User: The chemical problem here is a surface with little charge to grip. The site on the target is mostly proline-rich loops with a few oily side chains, so a binder has to cover greasy, rigid ground while satisfying the polar backbone exposed between the prolines. The target is a DUF4232 domain-containing protein from Enterobacterales, and the binder is a three-helix minibinder.

Target sequence: MFKLKFNSVTFLCLLPVASALADSTPILPCRSADIRLHTDDRNGLYDGMSQGGMSLVLYNAGEAPCMLPPRPALSFSDAEHRPLTAERRTARGMYPGPALPPVIVPAGEALQILLRWVASDAFDGGHCIRPAFVSLALDGGALSAPFNRTMCAVKGQTGYYSQSLTGTP

Starting binder sequence: MEEAPPSPLSENERRYRRYQIYFLQAYDRFEEDGDEKYYEKMLKYLKRLLEHSENLTERQYRKVREAYQEVEKYQ

Backbone model:
Amino acid sequence: MFKLKFNSVTFLCLLPVASALADSTPILPCRSADIRLHTDDRNGLYDGMSQGGMSLVLYNAGEAPCMLPPRPALSFSDAEHRPLTAERRTARGMYPGPALPPVIVPAGEALQILLRWVASDAFDGGHCIRPAFVSLALDGGALSAPFNRTMCAVKGQTGYYSQSLTGTP
Amino acid sequence: MEEAPPSPLSENERRYRRYQIYFLQAYDRFEEDGDEKYYEKMLKYLKRLLEHSENLTERQYRKVREAYQEVEKYQ
């Protein structure tokens, strides 16, 4: 009649099964070591009359899903890694705008950020820059990728770009 | 035995990801034209993010709640 209780020592194995709750483990911020940044101009798909465009692709090469900011702050630099000023502008929006919740990026998938800018010297006496690199910061350090595109503004203004929040999975 | 890492997202995590994409799309549209329907969609999808935030850290959850509060106060 007896001894079911000692066979219920296997209840200790149920406690380690609590580790099978790994699916409920919080998704952590992406680290730079796990993310690969590259640029993709889609073979000129984004180019138009005086327009330039480029996707920044943040690929999760890690083994677990992680969280990325949907609109990371970008910096631009010349070939000697000296900073070049470029501003993100919007046509309209909330000021100061809401905090943007993070985006889940599964392992082996990417977040894409679309950049658009004025690429033509159609401005008589316009100001253009040509950043060699675009960079962003994540936990664990900065990521950089080649940019090598011309970004222009009317005389008296710094270069500017727009940055889409509608990254494609 | 390290069998396999956690593989696909849970249902809650998949819904969070879907509603985050919808929120971002609504936000981009609202930044472009200011149409009230996109403001309403931003609120709708932030509420759904809050409902599917089971796997967020406390810090991440607070960011979602702050975003909802900020959008709600905008108008």

Expert: One caution first: the structures and the verdicts on binding are all computed, and no experiment stands behind them. In the starting model, the binder's helix 1 lies along the target's Pro98 to Ile104 stretch, and helix 3 covers part of the same loop. Charged partners are few, chiefly the target's Arg71 and Glu109.

User: Rate Y27W/N55L/V71F: helps, hurts, or neutral?

Expert: Neutral, by prediction, so the start remains the current lead. Binder Tyr27 packs on the target's Arg71, Pro98, Leu100 and Leu165; Trp27 keeps Arg71 and Leu100 and adds Tyr95. Phe71 trades Met94 and Pro98 for Tyr95 and Pro96. Leu55 keeps the backbone-to-backbone hydrogen bond with Ile27. One large aromatic probably replaces another at 27 without much net change, though the three mutations are not separated.

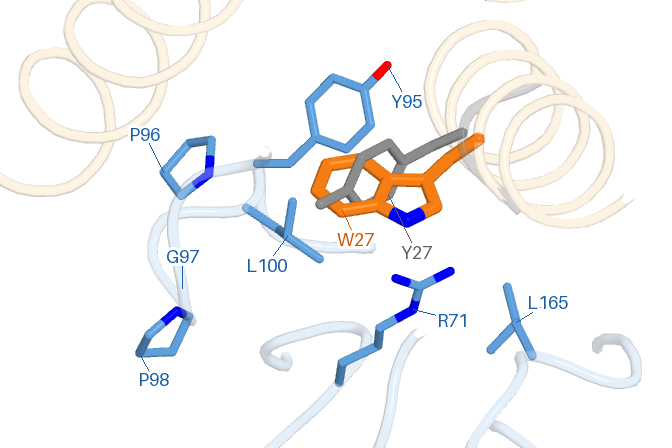
Y27W near target residues Arg71, Tyr95, Leu100 and Leu165, with the old side chain gray, the new one orange and the target blue. Dashes in these pictures mark polar contacts in a single prediction; only those that persist from model to model count as bonds in the text.

User: Does the E70Q variant lose affinity for the target?

Expert: No, it is predicted to gain affinity, and it becomes the current lead. On helix 3, Glu70 packs on the target's Pro98 and hydrogen-bonds to the backbone of Ala99. Gln70 does both as well. Since the contacts at 70 are unchanged, the gain may come from removing a negative charge that has no positive partner there.

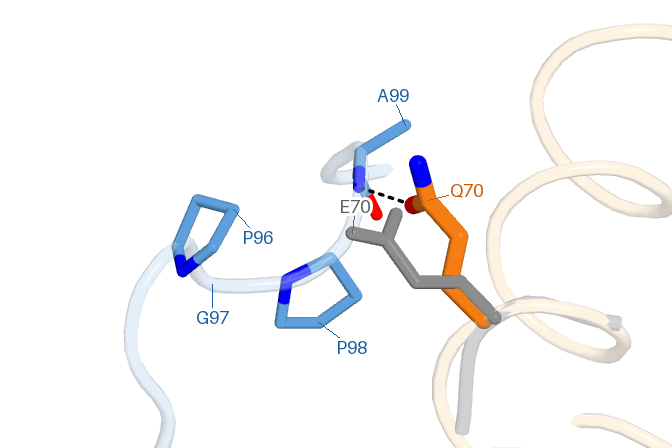
E70Q beside target residues Pro96, Gly97, Pro98 and Ala99.

User: Tell me if Q20F compromises binding.

Expert: Yes, binding is predicted to be badly compromised, and the current lead stays. In helix 1, Gln20 packs on the target's Pro101, Pro102 and Val103 and hydrogen-bonds to the backbone of both prolines. The model finds no reliable placement for the Phe20 variant, so there are no new contacts to read. A likely reason is that phenylalanine offers bulk but cannot make those side-chain hydrogen bonds.

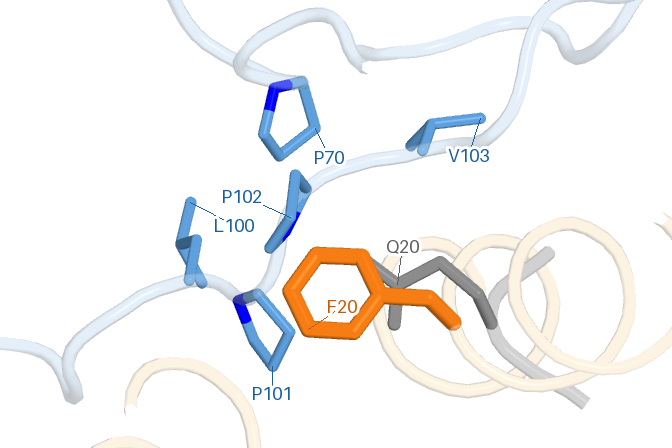
Q20F, laid onto the earlier design's pose, near target residues Pro101, Pro102 and Val103.

User: Rate D28S: helps, hurts, or neutral?

Expert: Neutral, as modelled, and the current lead is unchanged. Asp28, further along helix 1, packs on the target's Ser164 and hydrogen-bonds to the backbone of Leu165. The shorter Ser28 only grazes Leu165. Losing those contacts without a clear penalty suggests that they contribute little in this design.

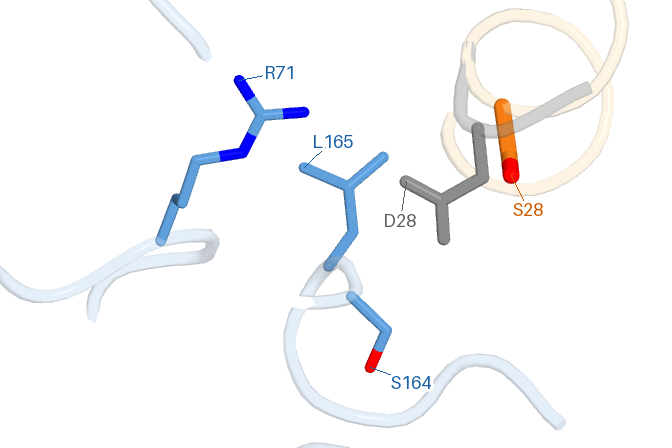
D28S near target residues Arg71, Ser164 and Leu165.

User: Does the Y22R/F30M variant lose affinity for the target?

Expert: No, affinity is predicted to improve, and both mutations carry forward in the current lead. Residue 22 has no steady target contact as tyrosine or as arginine. Met30 packs on the target's Gly93 and Met94, just as Phe30 does. Elsewhere, Tyr27 gains a hydrogen bond to the backbone of Pro98, while Phe23 loses Leu100. The contacts at the mutated positions don't explain the gain, and nothing shows which mutation matters.

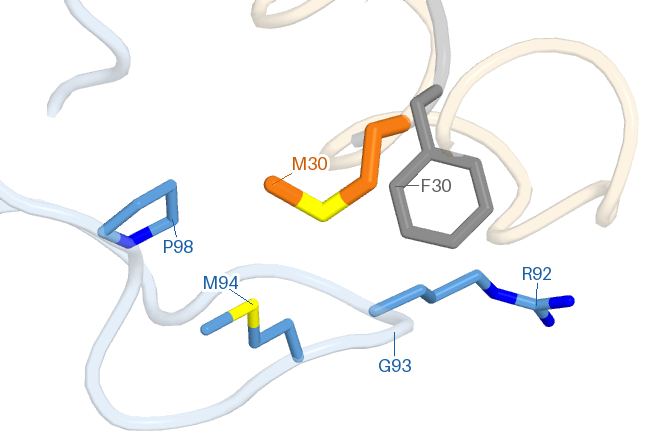
F30M near target residues Arg92, Gly93, Met94 and Pro98.

User: Tell me if F23L/D33N compromises binding.

Expert: Yes, severely, according to the prediction, so neither mutation is kept. Leu23 still packs on the target's Pro101, as Phe23 does, and Asp33 gives up only a slight touch on Arg92. The visible losses are elsewhere: Tyr16 no longer hydrogen-bonds to the backbone of Pro102, nor Tyr27 to that of Pro98. Leucine's lack of an aromatic ring may matter on this proline surface, but the pair leaves that unproven.

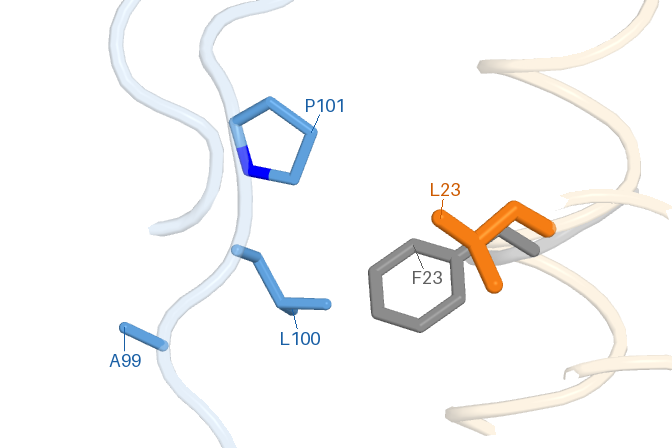
F23L near target residues Ala99, Leu100 and Pro101.

User: Rate Q20Y/D28E/Q60Y: helps, hurts, or neutral?

Expert: Helps, by prediction, and all three mutations join the current lead. Tyr20 keeps Gln20's packing on the target's Pro101, Pro102 and Val103, but its hydrogen bond now goes to the backbone of Thr166. Glu28 exchanges Asp28's contacts with Ser164, Leu165 and Thr166 for a hydrogen bond to Thr168. On helix 3, Gln60 packs on Pro102 and hydrogen-bonds to the backbone of Ile27; Tyr60 gives up that bond and packs on Pro29, Met67 and Pro102. Tyrosine probably suits 20 because it combines an aromatic ring with a polar group, though credit can't be divided among the three.

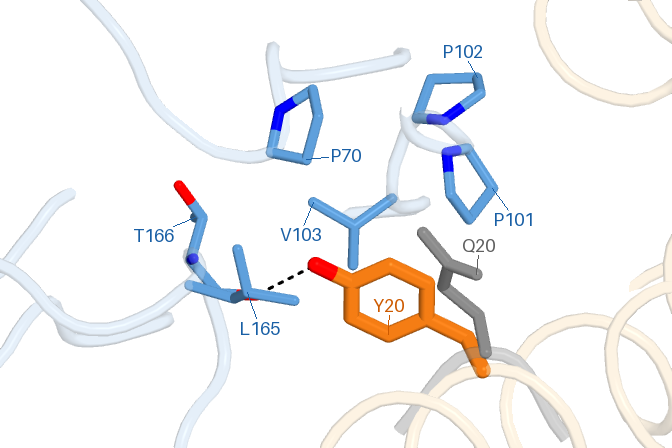
Q20Y near target residues Pro101, Pro102, Val103 and Thr166.

User: Does the Y16H/E32F variant lose affinity for the target?

Expert: Yes, a large loss is predicted, and the current lead stands. Tyr16, in helix 1, packs on the target's Met67 and Ile104 and hydrogen-bonds to the backbone of Pro102. His16 holds no steady contact. Phe32 gains packing on Ala91, where Glu32 only brushes Arg92. The whole pose shifts, and Arg17 loses its salt bridge with Glu109. Histidine is smaller and more polar than tyrosine, which may leave the oily patch poorly covered, but E32F could share the blame.

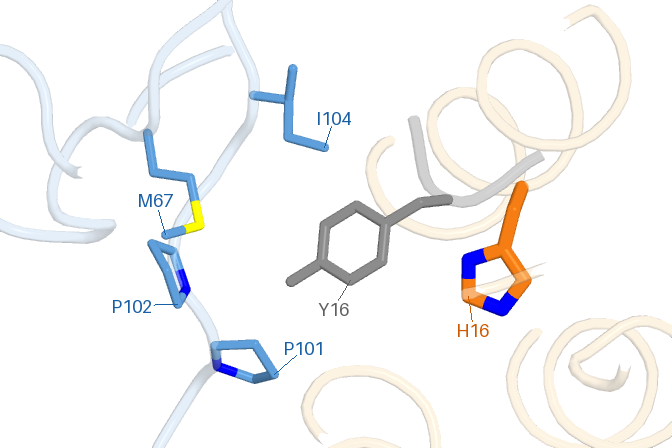
Y16H near target residues Met67, Pro102 and Ile104.

User: Tell me if E13Y/R17V/R59F compromises binding.

Expert: Yes, the computed binding is far weaker, and the current lead is retained. Tyr13 keeps Glu13's packing on the target's Ile27 but loses Ile104. Val17 keeps Ile104 but loses Pro106 and the salt bridge with Glu109. Phe59 loses Arg59's salt bridge with Asp139 and merely skims Pro102. The pose moves as well. Two charge pairs vanish together, a plausible cost, yet the mutations can't be judged singly.

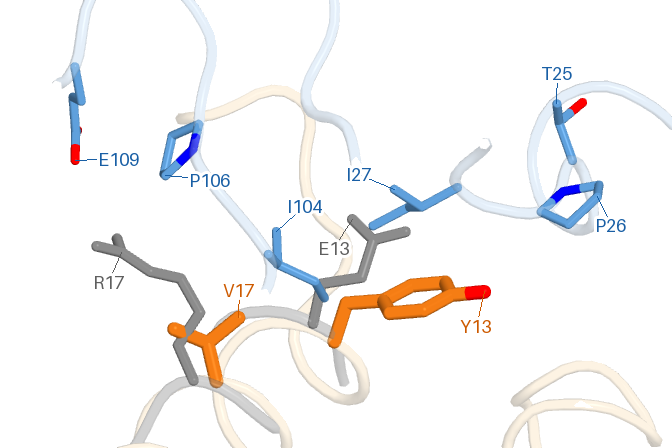
E13Y and R17V near target residues Ile27, Ile104, Pro106 and Glu109.

User: Rate Y16E: helps, hurts, or neutral?

Expert: Hurts, and by a wide margin in the prediction; Tyr16 stays in the current lead. This mutation stands alone, so the result belongs to position 16. Glu16 keeps none of tyrosine's steady contacts with the target's Met67, Ile104 and Pro102. The pose shifts, and Glu13 and Arg17 lose contacts too. A negative charge is probably a poor match for this oily patch.

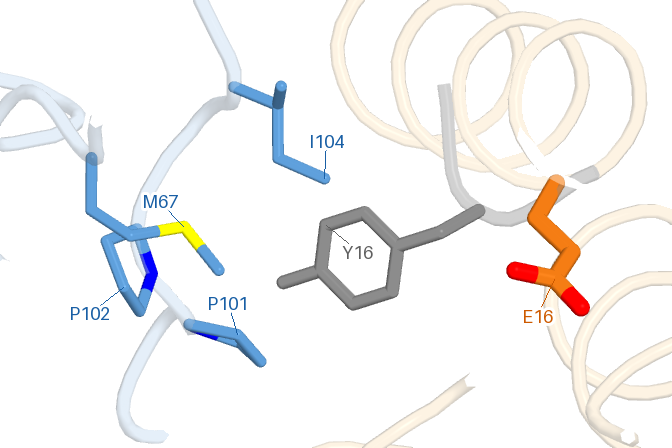
Y16E near target residues Met67, Pro102 and Ile104.

User: Does the L9A/M30F/N55A variant lose affinity for the target?

Expert: Yes, a clear loss is predicted, and the current lead doesn't change. Leu9, in the loop before helix 1, packs on the target's Pro65, Ile104 and Pro106; Ala9 has only a faint touch on Asp23. Phe30 hardly reaches Tyr95, whereas Met30 packs on Gly93, Met94 and Tyr95. Ala55 keeps the backbone hydrogen bond with Ile27 and also packs on it. Alanine is probably too small to fill leucine's place, though M30F may contribute.

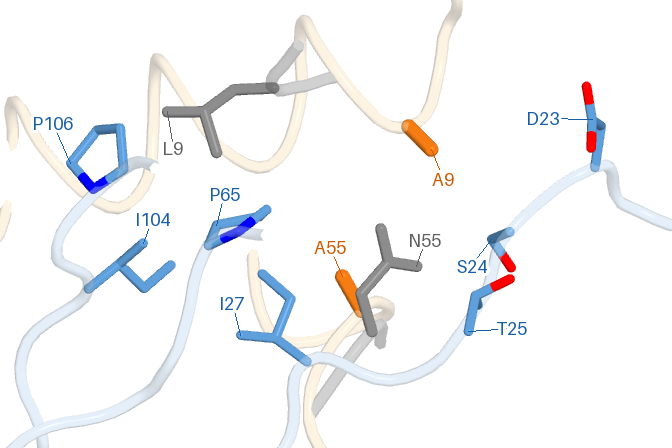
L9A and N55A near target residues Asp23, Ile27, Pro65, Ile104 and Pro106.

User: Tell me if M30L/Q70D compromises binding.

Expert: No, binding is predicted to stay intact, but without a gain the current lead remains. Leu30 packs on the target's Met94 and drops Gly93 and Tyr95. Asp70 keeps Gln70's hydrogen bond to the backbone of Ala99, while its packing moves from Gly97 and Ala99 to Pro98. Leucine is still oily and aspartate still polar, which may be why the pair is tolerated.

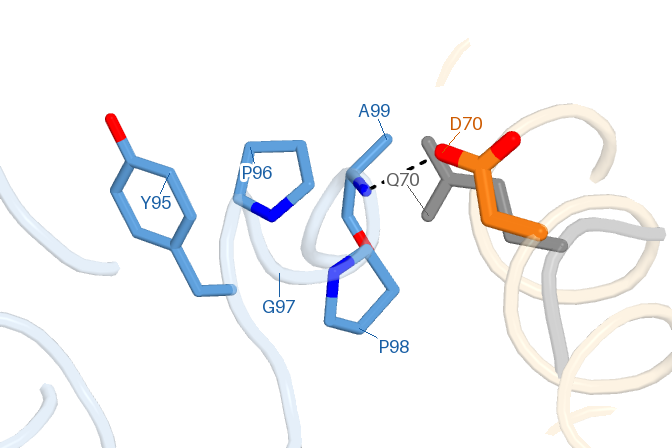
Q70D near target residues Gly97, Pro98 and Ala99.

User: Rate L24Q/Y27F/Y74F: helps, hurts, or neutral?

Expert: Hurts, with a large predicted drop, so the current lead holds. Leu24 packs on the target's Leu165, Gly167 and Thr168. Tyr27 hydrogen-bonds to Arg71 and packs on Tyr95, Leu100 and Leu165, and Tyr74 packs on Pro96. The model can't settle the variant on the target, so its own contacts are unknown. L24Q puts a polar group on oily ground and Y27F removes the group that bonds Arg71; either could hurt, and the design doesn't tell them apart.

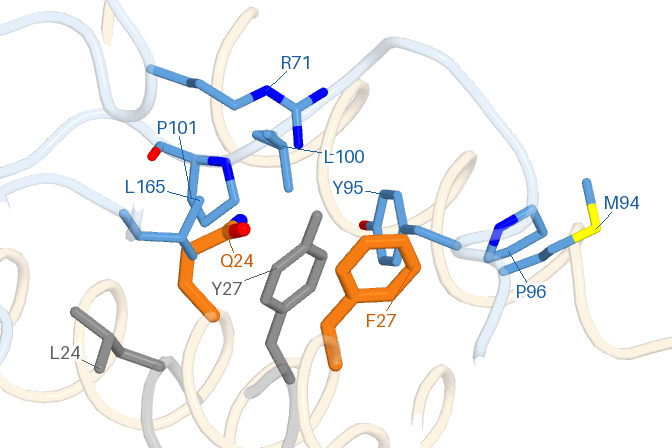
L24Q and Y27F, laid onto the earlier design's pose, near target residues Arg71, Tyr95, Leu100 and Leu165.

User: Does the E28N/Q70K variant lose affinity for the target?

Expert: Yes, heavily, by prediction, and neither mutation is carried forward. Glu28 hydrogen-bonds to the target's Thr168; Gln70 packs on Gly97 and Ala99 and hydrogen-bonds to the backbone of Ala99. Again the variant has no dependable modelled pose. Lysine's positive charge has no evident partner at 70, a possible reason, but E28N changes at the same time.

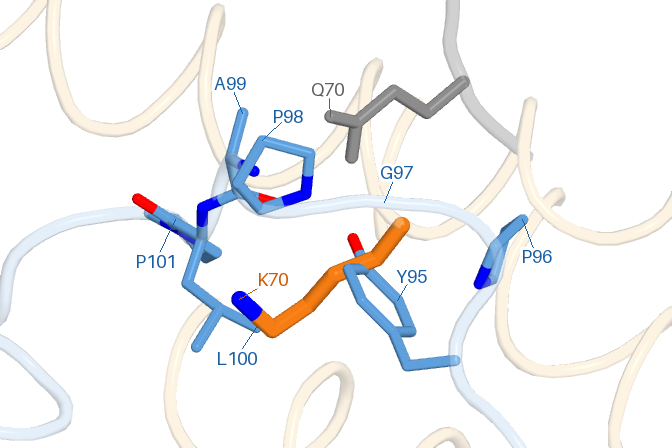
Q70K, laid onto the earlier design's pose, near target residues Gly97, Pro98 and Ala99.

User: Tell me if E28P/N55L compromises binding.

Expert: Yes, binding is predicted to be weaker, and the current lead stays put. Pro28 loses the hydrogen bond to the target's Thr168. Leu55 keeps the backbone hydrogen bond with Ile27, so that contact doesn't account for the drop. Leu9 also loses Ile104, and Phe23 loses Tyr95. Proline fits poorly inside a helix, which makes E28P the likelier culprit, though not a proven one.

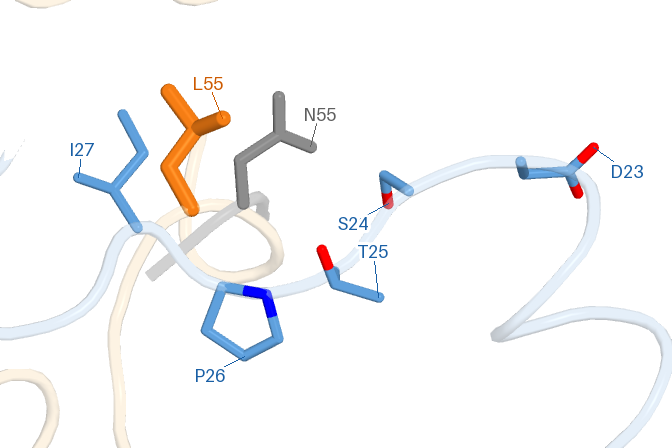
N55L near target residues Asp23, Ser24, Thr25, Pro26 and Ile27.

User: Rate R17S: helps, hurts, or neutral?

Expert: Neutral, as predicted, and Arg17 remains in the current lead. Arg17 packs on the target's Ile104 and Pro106 and forms a salt bridge with Glu109. Ser17 is too short to keep these and just touches Ile104. The salt bridge therefore seems to add little overall here.

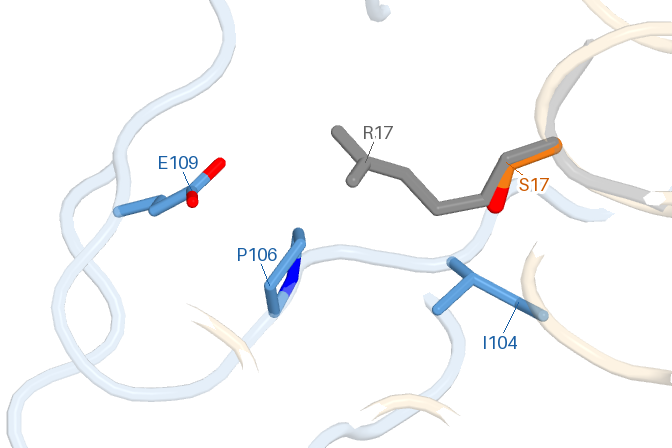
R17S near target residues Ile104, Pro106 and Glu109.

User: Does the Y16H/M30F/N55A variant lose affinity for the target?

Expert: Yes, a large loss is predicted, and the current lead is kept. His16 barely meets the target's Ile104 and loses Met67 and the hydrogen bond to the backbone of Pro102. Phe30 packs only on Met94, and Ala55 loses its backbone hydrogen bond with Ile27. The pose shifts too. Losing Tyr16 is the likeliest main cause, given Y16E on its own, but the other two may add to it.

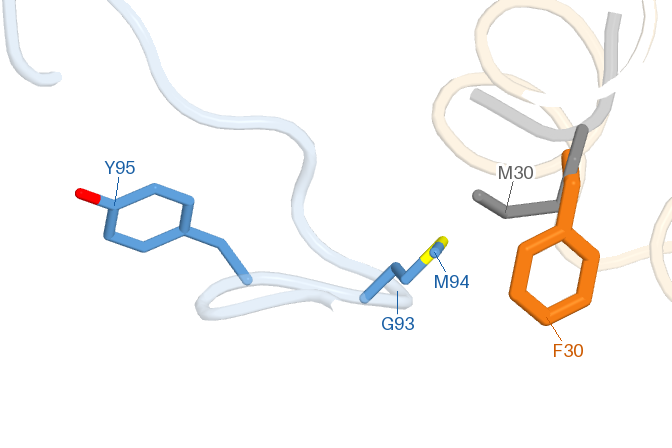
M30F near target residues Gly93, Met94 and Tyr95.

User: Which design is best overall, then?

Expert: The one combining E70Q, Y22R/F30M and Q20Y/D28E/Q60Y. It is predicted to be far better than the start, with a confidently modelled interface.

Final binder sequence: MEEAPPSPLSENERRYRRYYIRFLQAYERMEEDGDEKYYEKMLKYLKRLLEHSENLTERYYRKVREAYQQVEKYQ

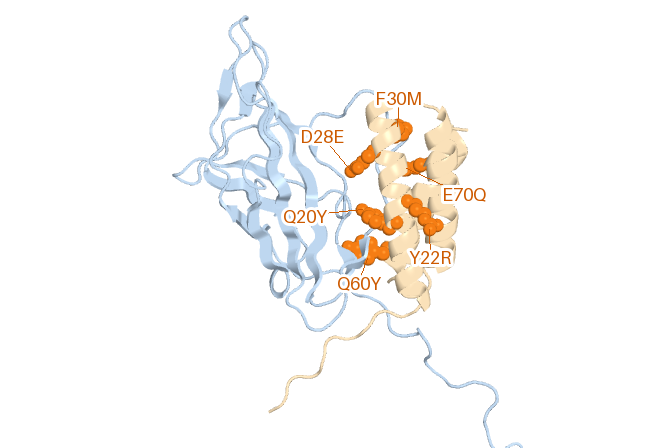
The whole final complex, with the target pale blue, the binder pale orange and the side chains that differ from the start as orange spheres.

User: What does this target want from a binder?

Expert: The predictions favor a helix 1 that is oily and aromatic but keeps polar groups for the loop backbone. Tyr16 is the firmest requirement: glutamate alone fails there, and both designs with histidine fail too. Position 20 wants a side chain that can pack on Pro101 and Pro102 and also hydrogen-bond; glutamine and tyrosine serve, while phenylalanine alone does not.

Around these, the predictions favor keeping Leu9, Phe23, Leu24 and Tyr27 over the target's oily side chains and prolines. That advice is softer, because their losing replacements all came in combinations, and Trp27 was tolerated in the starting background. At 30, methionine looks suitable and leucine tolerable; both designs that returned to phenylalanine lost, but with other changes present.

On helix 3, position 70 favors a polar side chain that bonds the backbone of Ala99. Glutamine beats glutamate, aspartate is tolerated alongside M30L, and lysine is suspect. Tyr60 offers useful-looking packing on Pro29, Met67 and Pro102, though its own share of the gain is unknown.

Some contacts count for less than they appear to. Arg17's salt bridge with Glu109 can go at little predicted cost, and so could Asp28's contacts in an earlier lead. At 28, proline is best avoided. Above all, avoid putting charge on the Met67 and Ile104 patch, or an aromatic with no polar group at position 20.